# Designing an Antibody Fv against a 4Fe-4S Ferredoxin

Target, a 4Fe-4S ferredoxin from Bacillota (its residues carry no prefix): MVGHSELKDRSEATTSTADQDQRFSVERWATARGSWTLFPELCKGCGLCIERCPVDVIKWSPELGAYGTNRVTVKAEGCITCKICAYYCPDAAISVTVR

Starting binder, an antibody Fv (H: marks the heavy chain, L: the light chain, each numbered sequentially): VH: DVQLQESGPSLVKPSQTLSLTCSVTGDDETSYGWSWIRKFPGNRLEYMGYVAYNGKTRYNPSLKSRISITRDTSKNQYYLDLNSVTTEDTATYYCANLLVDYWGQGTLVTVSA VL: DIVLTQSPATLSVTPGNSVSLSCRASQSVLELLHWYQQKSHESPRLLIKYADELDSGIPSRFSGSGSGTDFTLSINSVETEDFGMYFCQQLFDLPLTFGGGTKLEIK

Co-folded model of the target and the binder:
Amino acid sequence: MVGHSELKDRSEATTSTADQDQRFSVERWATARGSWTLFPELCKGCGLCIERCPVDVIKWSPELGAYGTNRVTVKAEGCITCKICAYYCPDAAISVTVR
Amino acid sequence: DVQLQESGPSLVKPSQTLSLTCSVTGDDETSYGWSWIRKFPGNRLEYMGYVAYNGKTRYNPSLKSRISITRDTSKNQYYLDLNSVTTEDTATYYCANLLVDYWGQGTLVTVSA
Amino acid sequence: DIVLTQSPATLSVTPGNSVSLSCRASQSVLELLHWYQQKSHESPRLLIKYADELDSGIPSRFSGSGSGTDFTLSINSVETEDFGMYFCQQLFDLPLTFGGGTKLEIK
């Protein structure tokens, strides 16, 4: 199974211009007001974002993360794009953009 | 273009339930849920809790045994019930959106015998 | 509960001068802190989101800074319409507590 919702877009992300040869996997979902993005290689499965989501749309993924631990996913259709999870993530694995 | 209007009694007797309504009008592209906040005499603000668009509620632990926040999405109305009030519940009550970006006008509720 | 201590309680300033208002949290709240303004007989108005993001329509003379436990709201060249109460609020954990406020008044 490729994604956890029909809105998921899997792509590679280029880091900074100084690091153009490095590529990280990116999982991006469209939300009503913007996007919710995960960098799965950075997610260490701490669960803080699940705990703090005010609308409970972040959950454990059925897929394991890069370290053999749990990783998170989102029900993007219910995400309110509040950025709280991005601020809470100690590993900067979540980016939230408001358009 | 969103307006929030609190309504309900301005005077409530001790031991009764304080019931307020927040009516939402206008074009709200962000109907994610609603919070209740109160301001006591002396300018102290207290966050009371919220109800989200999906029915999730979370309450201030100090109020958890007395508070209920509910909604009627067909009427675009959101309700605060606070049980067993005392004179210490006298305050101006505000509704606000979930993340408290904007606030209603506020309504003063006095609890007195 | 996370306690937010605002100082000073009252700040008297001549219009045209600049001021800084302090909000200190009893534990880290990361960047999850908002600033509000409340003038007499009005509802609070959001000024700053997430410590340093200016809300839409707020004049650029307002700015916010800080993270963790120490936060500052700065007003460059205070104008007469800026007088009133200022509150901080943390969004880190329930209850989403507010500070006790700083009254900004004309000197």

Every structure and every binding outcome in these notes is computed; none has been measured.

## 1. Valine in place of H:Thr30

The first mutant changes CDR-H1. The edit is expected to leave affinity essentially unchanged, so the baseline stays as it is. H:Thr30 makes no lasting contact with the target, and neither does the valine. Swapping a small polar side chain for a nonpolar one of similar size matters little here, presumably because the position lies outside the working interface.

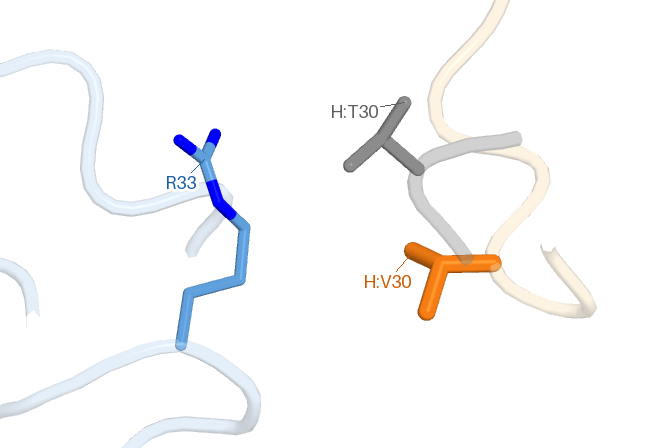
Valine in place of H:Thr30, with the old side chain in gray, the new one in orange and the target's Arg33 in blue. The close-ups each come from a single predicted structure, whose polar contacts are dashed; the discussion ignores those that don't recur across predictions.

## 2. Tyrosine in place of L:Phe92

This edit in CDR-L3 adds a hydroxyl group to an aromatic ring. Predicted affinity hardly moves, and the baseline is kept. L:Phe92 rests against the target's Tyr88 and also hydrogen-bonds to it through its own backbone. The tyrosine does both. A likely reason for the tie is that the ring and the backbone do the work, and the edit preserves them.

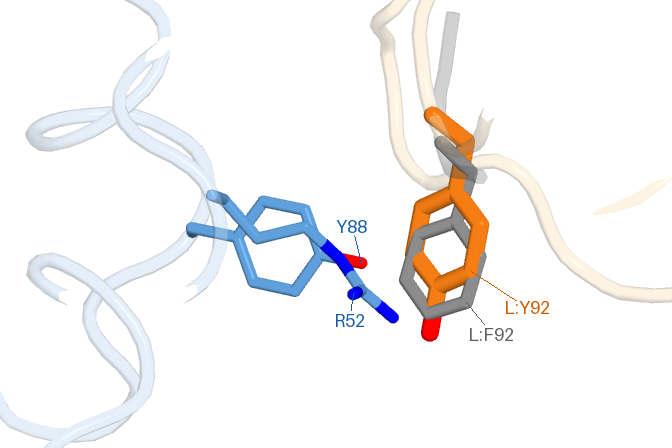
Tyrosine in place of L:Phe92, shown with Arg52 and Tyr88 of the target.

## 3. Serine in place of H:Tyr53

Here a large aromatic side chain in CDR-H2 becomes a very small polar one. The edit is expected to reduce affinity, and the baseline is retained. H:Tyr53 lies against Val55, Gly78 and Ile80 of the target, and its side chain hydrogen-bonds to the backbone of Gly78. The serine holds no steady contact at all. H:Leu98 picks up a contact with Pro54, but this does not make up the difference. The probable cause is size: serine is too small to replace the surface that tyrosine covers.

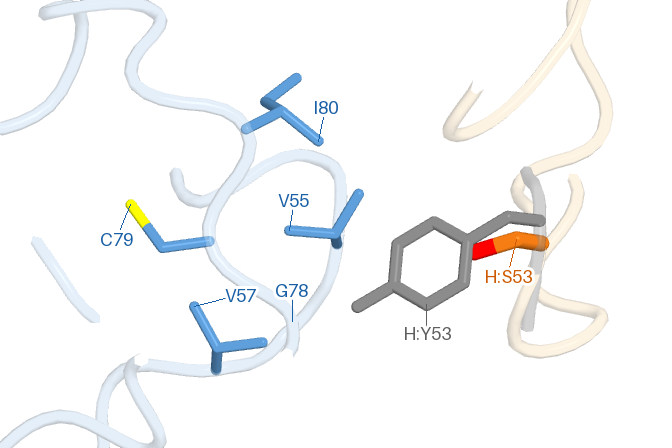
Serine in place of H:Tyr53, shown with Val55, Val57, Gly78, Cys79 and Ile80 of the target.

## 4. Isoleucine in place of H:Ala52, asparagine in place of H:Tyr53, aspartate in place of L:Glu31

This mutant carries three edits, two in CDR-H2 and one in CDR-L1. Together they are expected to reduce affinity severely, and none is carried forward. In the baseline, H:Ala52 only grazes Val55, H:Tyr53 makes the contacts described in trial 3, and L:Glu31 sits against Tyr87. For the mutant, the modelling does not settle on a reliable placement, so its new contacts cannot be read. Losing the tyrosine is a plausible contributor, since asparagine is also smaller and not aromatic, but the trial does not separate the three edits.

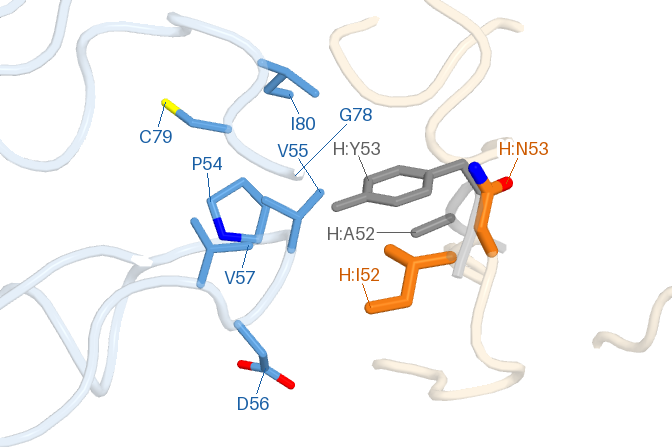
Asparagine in place of H:Tyr53 and isoleucine in place of H:Ala52, shown with target residues from Pro54 to Val57 and from Gly78 to Ile80.

## 5. Serine in place of H:Tyr32

This edit trims a tyrosine in CDR-H1. Affinity is predicted to stay level, and the baseline does not change. H:Tyr32 touches Arg33 and Ile80 of the target. The serine keeps Ile80 but loses Arg33, while H:Leu98 gains a contact with Pro54. That gain may offset the loss. Unlike H:Tyr53, this tyrosine seems dispensable in the model.

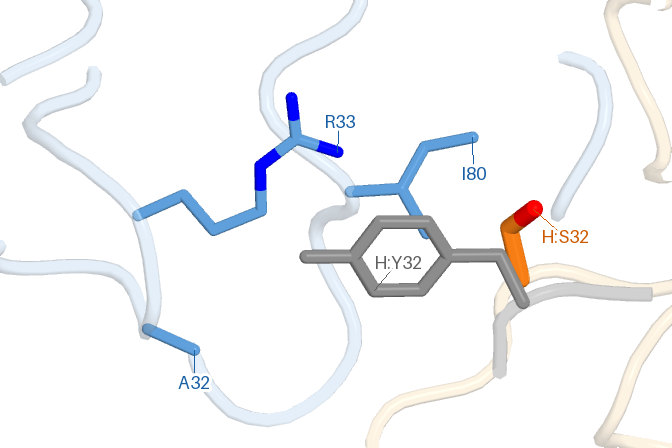
Serine in place of H:Tyr32, shown with Ala32, Arg33 and Ile80 of the target.

## 6. Glycine in place of H:Leu99

The edit removes a whole side chain from CDR-H3. It is expected to reduce affinity drastically, so the baseline keeps its leucine. H:Leu99 presses against Cys82 of the target. With glycine there, the model finds no dependable way to dock the two partners. Glycine has no side chain with which to make a nonpolar contact, which is the simplest explanation for the collapse.

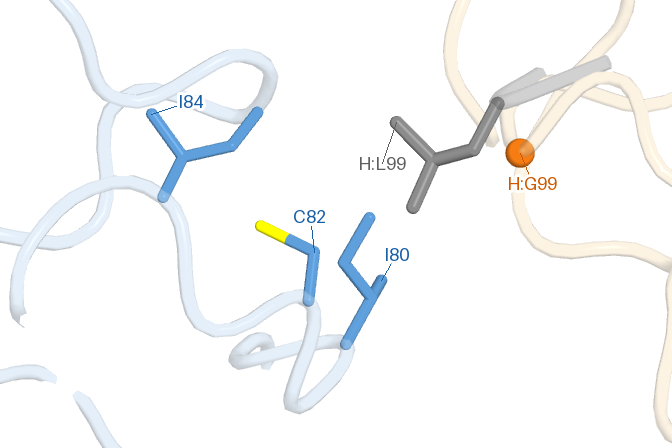
Glycine in place of H:Leu99, shown with Ile80, Cys82 and Ile84 of the target.

## 7. Serine in place of H:Tyr53, aspartate in place of L:Glu31, leucine in place of L:Phe92

Three edits arrive together, in CDR-H2, CDR-L1 and CDR-L3. The mutant is expected to lose a great deal of affinity, and the baseline stands. The residues replaced are the tyrosine that covers Val55, Gly78 and Ile80, the glutamate beside Tyr87, and the phenylalanine on Tyr88. The modelled complex is too uncertain to say what the replacements touch. Serine at H:53 is already predicted to be harmful alone (trial 3), so it probably contributes. How much the other two add is unknown from this mutant.

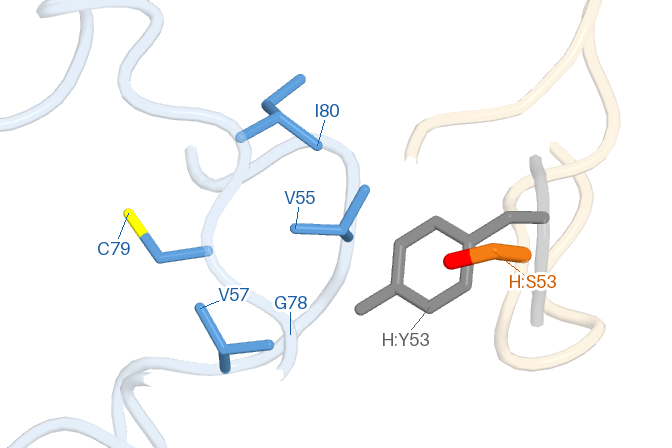
Serine in place of H:Tyr53, shown with Val55, Val57, Gly78, Cys79 and Ile80 of the target.

## 8. Aspartate in place of H:Asn54

This CDR-H2 edit barely alters the size of the side chain but gives it a negative charge. It is expected to reduce affinity heavily, and the baseline keeps asparagine. The side chain of H:Asn54 hydrogen-bonds to the backbone of the target's Val55. With aspartate, no trustworthy arrangement of the complex emerges. A reasonable inference is charge repulsion, because the target's own acidic Asp56 is close by.

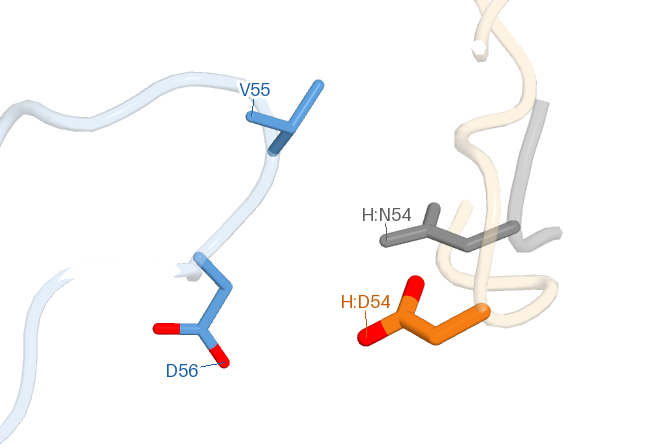
Aspartate in place of H:Asn54, shown with Val55 and Asp56 of the target.

## 9. Methionine in place of H:Leu98

In CDR-H3, one nonpolar side chain replaces another. The predicted affinity is a near tie, and the baseline remains. H:Leu98 makes only glancing contact with Val55 and Ile80, whereas the methionine lies firmly against Pro54, Val55 and Ile80. The added contacts bring no predicted benefit, and the structure does not show why. It is a useful reminder that more contact need not mean tighter predicted binding.

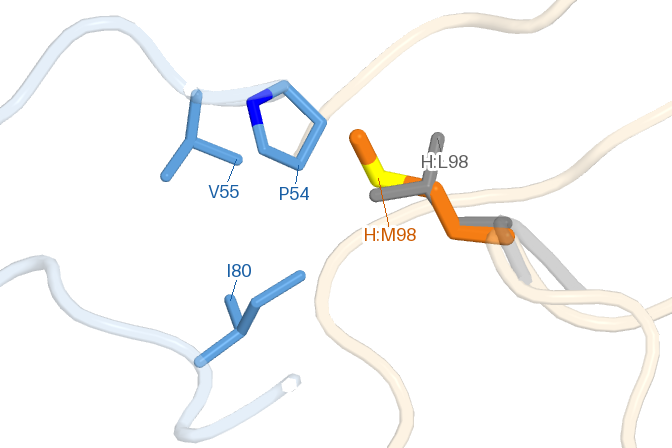
Methionine in place of H:Leu98, shown with Pro54, Val55 and Ile80 of the target.

## 10. Aspartate in place of H:Tyr32

This mutant returns to the CDR-H1 position of trial 5, now with an acidic side chain. The edit is expected to enhance affinity, and it joins the baseline. Where H:Tyr32 merely lies against Arg33, the aspartate forms a salt bridge with it, and the contact with Ile80 survives. Opposite charges offer a natural explanation: the target presents a basic residue here, and neither tyrosine nor serine can pair with it as an acid does.

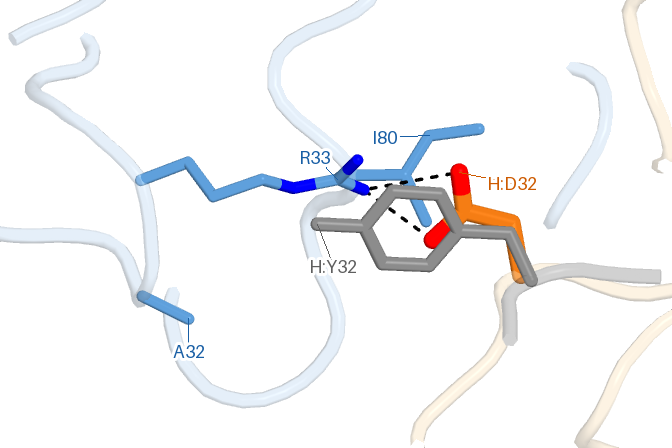
Aspartate in place of H:Tyr32, shown with Ala32, Arg33 and Ile80 of the target.

## 11. Glutamate in place of H:Asp101, phenylalanine in place of L:Leu30, leucine in place of L:Phe92

The three edits fall in CDR-H3, CDR-L1 and CDR-L3. Together they are expected to reduce affinity, and the baseline is left alone. Position H:101 makes no steady contact before or after. L:Leu30 rests on Tyr88, while its phenylalanine replacement only brushes Tyr87. L:Phe92 contacts Tyr88 and, through its backbone, hydrogen-bonds to Arg52; the leucine keeps Tyr88 but not the hydrogen bond. Weaker light-chain contacts fit the result, though no single edit can be blamed.

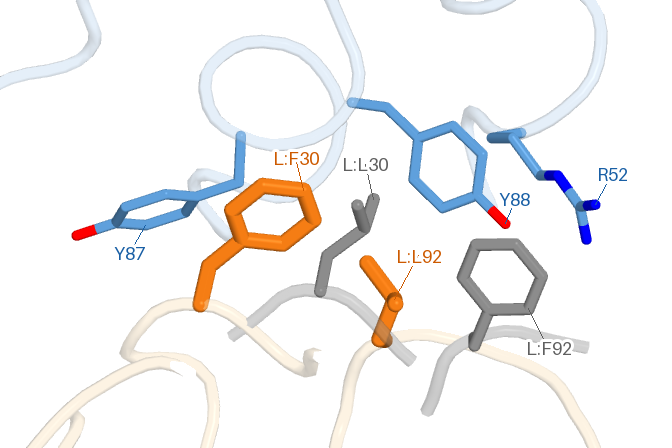
Leucine in place of L:Phe92 and phenylalanine in place of L:Leu30, shown with Arg52, Tyr87 and Tyr88 of the target.

## 12. Isoleucine in place of H:Ala52, phenylalanine in place of L:Leu30, methionine in place of L:Glu53

This mutant combines edits in CDR-H2, CDR-L1 and CDR-L2. It is expected to enhance affinity, and all three edits enter the baseline. The isoleucine sits on Val55, which the alanine only grazes. The phenylalanine rests on Tyr87, where the leucine was on Tyr88. L:Glu53 gives up a salt bridge with Lys83 and a hydrogen bond to Tyr87, and the methionine lies against Val98 instead.

The binder also shifts on the target. L:Glu31 now forms a salt bridge with Lys83, and H:Asp101 forms one with Arg33. H:Tyr53 leaves Val55 and Gly78, and its side chain hydrogen-bonds to the backbone of Asp56. Extra nonpolar surface, with Lys83 still paired to an acid, is a plausible reason for the gain, but the edits cannot be credited separately.

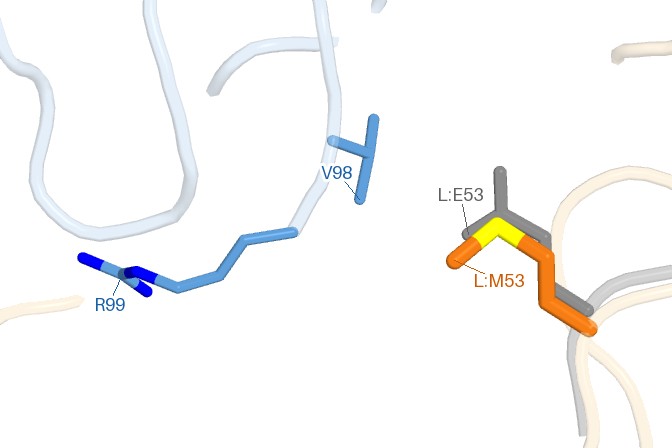
Methionine in place of L:Glu53, with the old binder laid onto the new pose, shown with Val98 and Arg99 of the target.

## 13. Phenylalanine in place of L:Leu91

The edit puts an aromatic ring into CDR-L3. It is expected to enhance affinity and becomes part of the baseline. L:Leu91 has only a marginal contact with Ile84, whereas the phenylalanine lies against Cys82. L:Tyr50 also gains a contact with Lys83, while H:Lys56 loses its salt bridge with Asp56. The larger nonpolar side chain probably covers more of the target, and in the prediction this outweighs the lost ion pair.

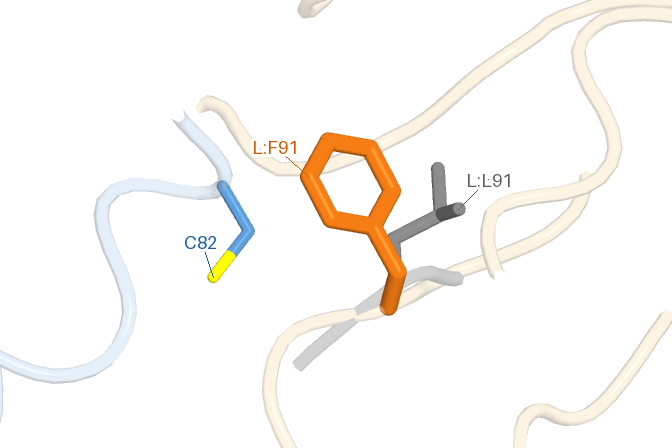
Phenylalanine in place of L:Leu91, shown with Cys82 of the target.

## 14. Leucine in place of L:Phe92

This edit, seen earlier only in company, is now tested alone. Affinity is predicted to hold steady, and the baseline keeps phenylalanine. Both side chains rest on Tyr88, and with leucine H:Lys56 regains its salt bridge with Asp56. It seems that a sizeable nonpolar group is enough at this spot, aromatic or not.

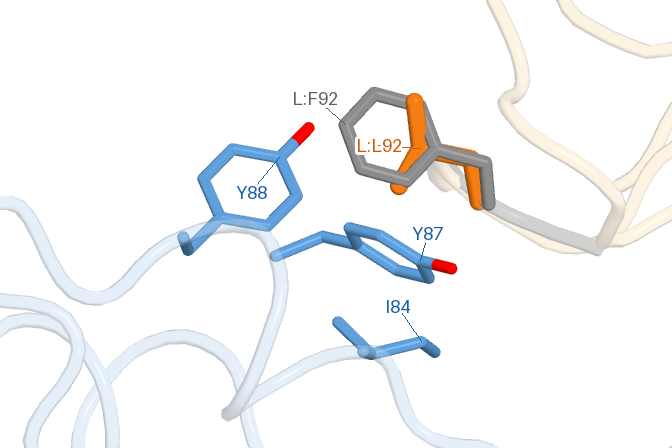
Leucine in place of L:Phe92, shown with Ile84, Tyr87 and Tyr88 of the target.

## 15. Aspartate in place of L:Glu31

Another edit from earlier combinations stands alone here, shortening an acidic side chain in CDR-L1. No real change in affinity is expected, and the baseline is unaltered. Like the glutamate, the aspartate forms a salt bridge with Lys83, hydrogen-bonds to Tyr87 and lies against it. The retained negative charge probably explains the tie. The salt bridge between H:Asp32 and Arg33 disappears from the model, without a visible penalty.

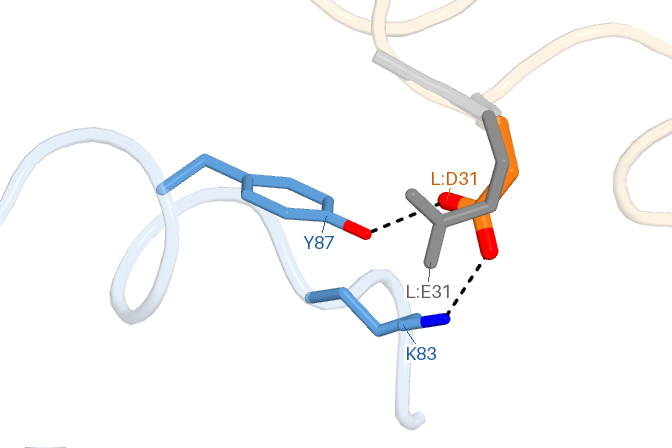
Aspartate in place of L:Glu31, shown with Lys83 and Tyr87 of the target.

## 16. Valine in place of L:Leu33

This CDR-L1 edit makes a nonpolar side chain slightly smaller. Predicted affinity is effectively the same, and the baseline carries on unchanged. Neither residue has a steady contact with the target. The H:Asp32 salt bridge with Arg33 is again absent, and again this has no clear predicted cost. One possible reason is that H:Asp101 also pairs with Arg33 in the baseline.

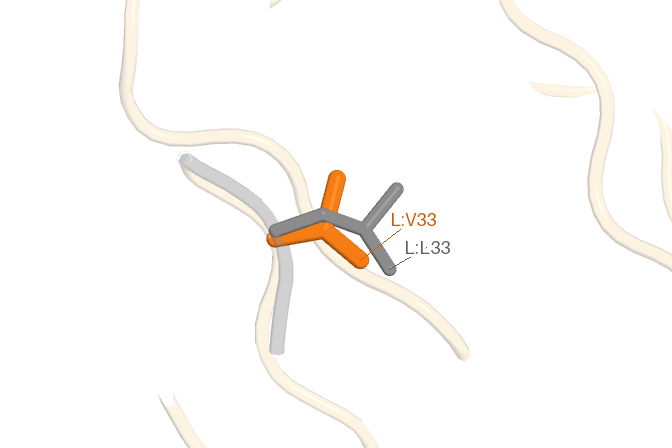
Valine in place of L:Leu33, where no target residue is close enough to be drawn.

## 17. Tryptophan in place of L:Asp93

The edit exchanges a small acid in CDR-L3 for the largest aromatic side chain. It is expected to make little difference to affinity, and the baseline keeps aspartate. L:Asp93 forms a salt bridge with the target's Arg52. The tryptophan gives that up for a faint contact with Tyr88, while L:Phe92 gains one with Ile84. The new nonpolar contacts may compensate for the lost charge pair.

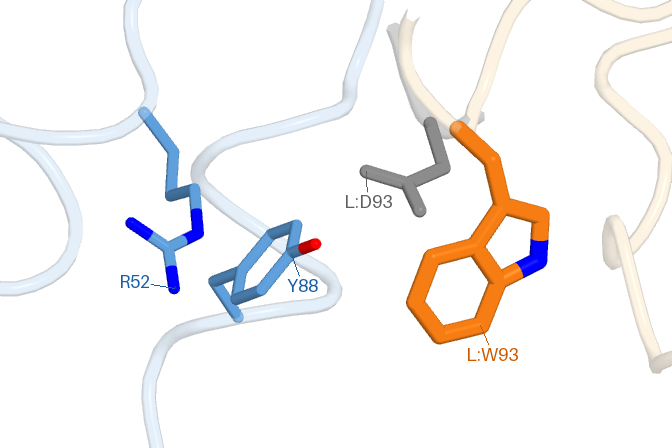
Tryptophan in place of L:Asp93, shown with Arg52 and Tyr88 of the target.

## The final design

The best design overall is the baseline left standing after trial 17. It carries H:Asp32, H:Ile52, L:Phe30, L:Met53 and L:Phe91, and its predicted affinity is far better than that of the starting binder.

Final binder, heavy and light chains: VH: DVQLQESGPSLVKPSQTLSLTCSVTGDDETSDGWSWIRKFPGNRLEYMGYVIYNGKTRYNPSLKSRISITRDTSKNQYYLDLNSVTTEDTATYYCANLLVDYWGQGTLVTVSA VL: DIVLTQSPATLSVTPGNSVSLSCRASQSVFELLHWYQQKSHESPRLLIKYADMLDSGIPSRFSGSGSGTDFTLSINSVETEDFGMYFCQQFFDLPLTFGGGTKLEIK

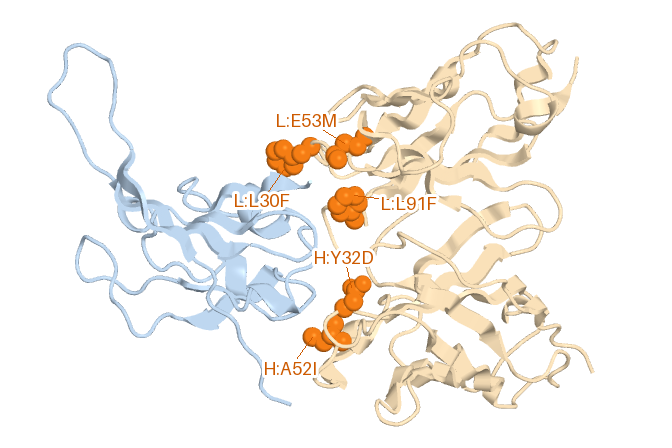
The whole final complex, with the target in pale blue, the binder in pale orange and the side chains that differ from the start as orange spheres.

## What this target wants from a binder

The predictions favor a binder that covers the target's nonpolar patches and answers its basic residues with acids. In CDR-H3, H:Leu99 sits on Ile80 and Cys82 in the final model and needs a real nonpolar side chain; glycine is to be avoided. H:Leu98 is more tolerant, since methionine serves equally well.

In CDR-H2, tyrosine is the safe choice at H:53. Serine alone is predicted to weaken binding, and asparagine appears only within a poor combination. H:Asn54 should stay neutral and polar, because an acid there faces Asp56. Isoleucine at H:52 belongs to both a failing and a successful combination, so its own value is unproven.

Arg33 and Lys83 invite acidic partners. Aspartate at H:32 is the clearest case, predicted to be better than tyrosine or serine, although later mutants lose its salt bridge at no obvious cost. At L:31, either glutamate or aspartate can pair with Lys83. The pairing of L:Asp93 with Arg52 looks optional.

On the light chain, phenylalanine at L:91 is favored over leucine, while L:92 accepts phenylalanine, tyrosine or leucine against Tyr88. Phenylalanine at L:30 and methionine at L:53 come with a predicted gain only as part of a group, and the same phenylalanine also appears in a weaker mutant, so both deserve testing alone. Edits at H:30 and L:33, which do not touch the target, offer little to gain.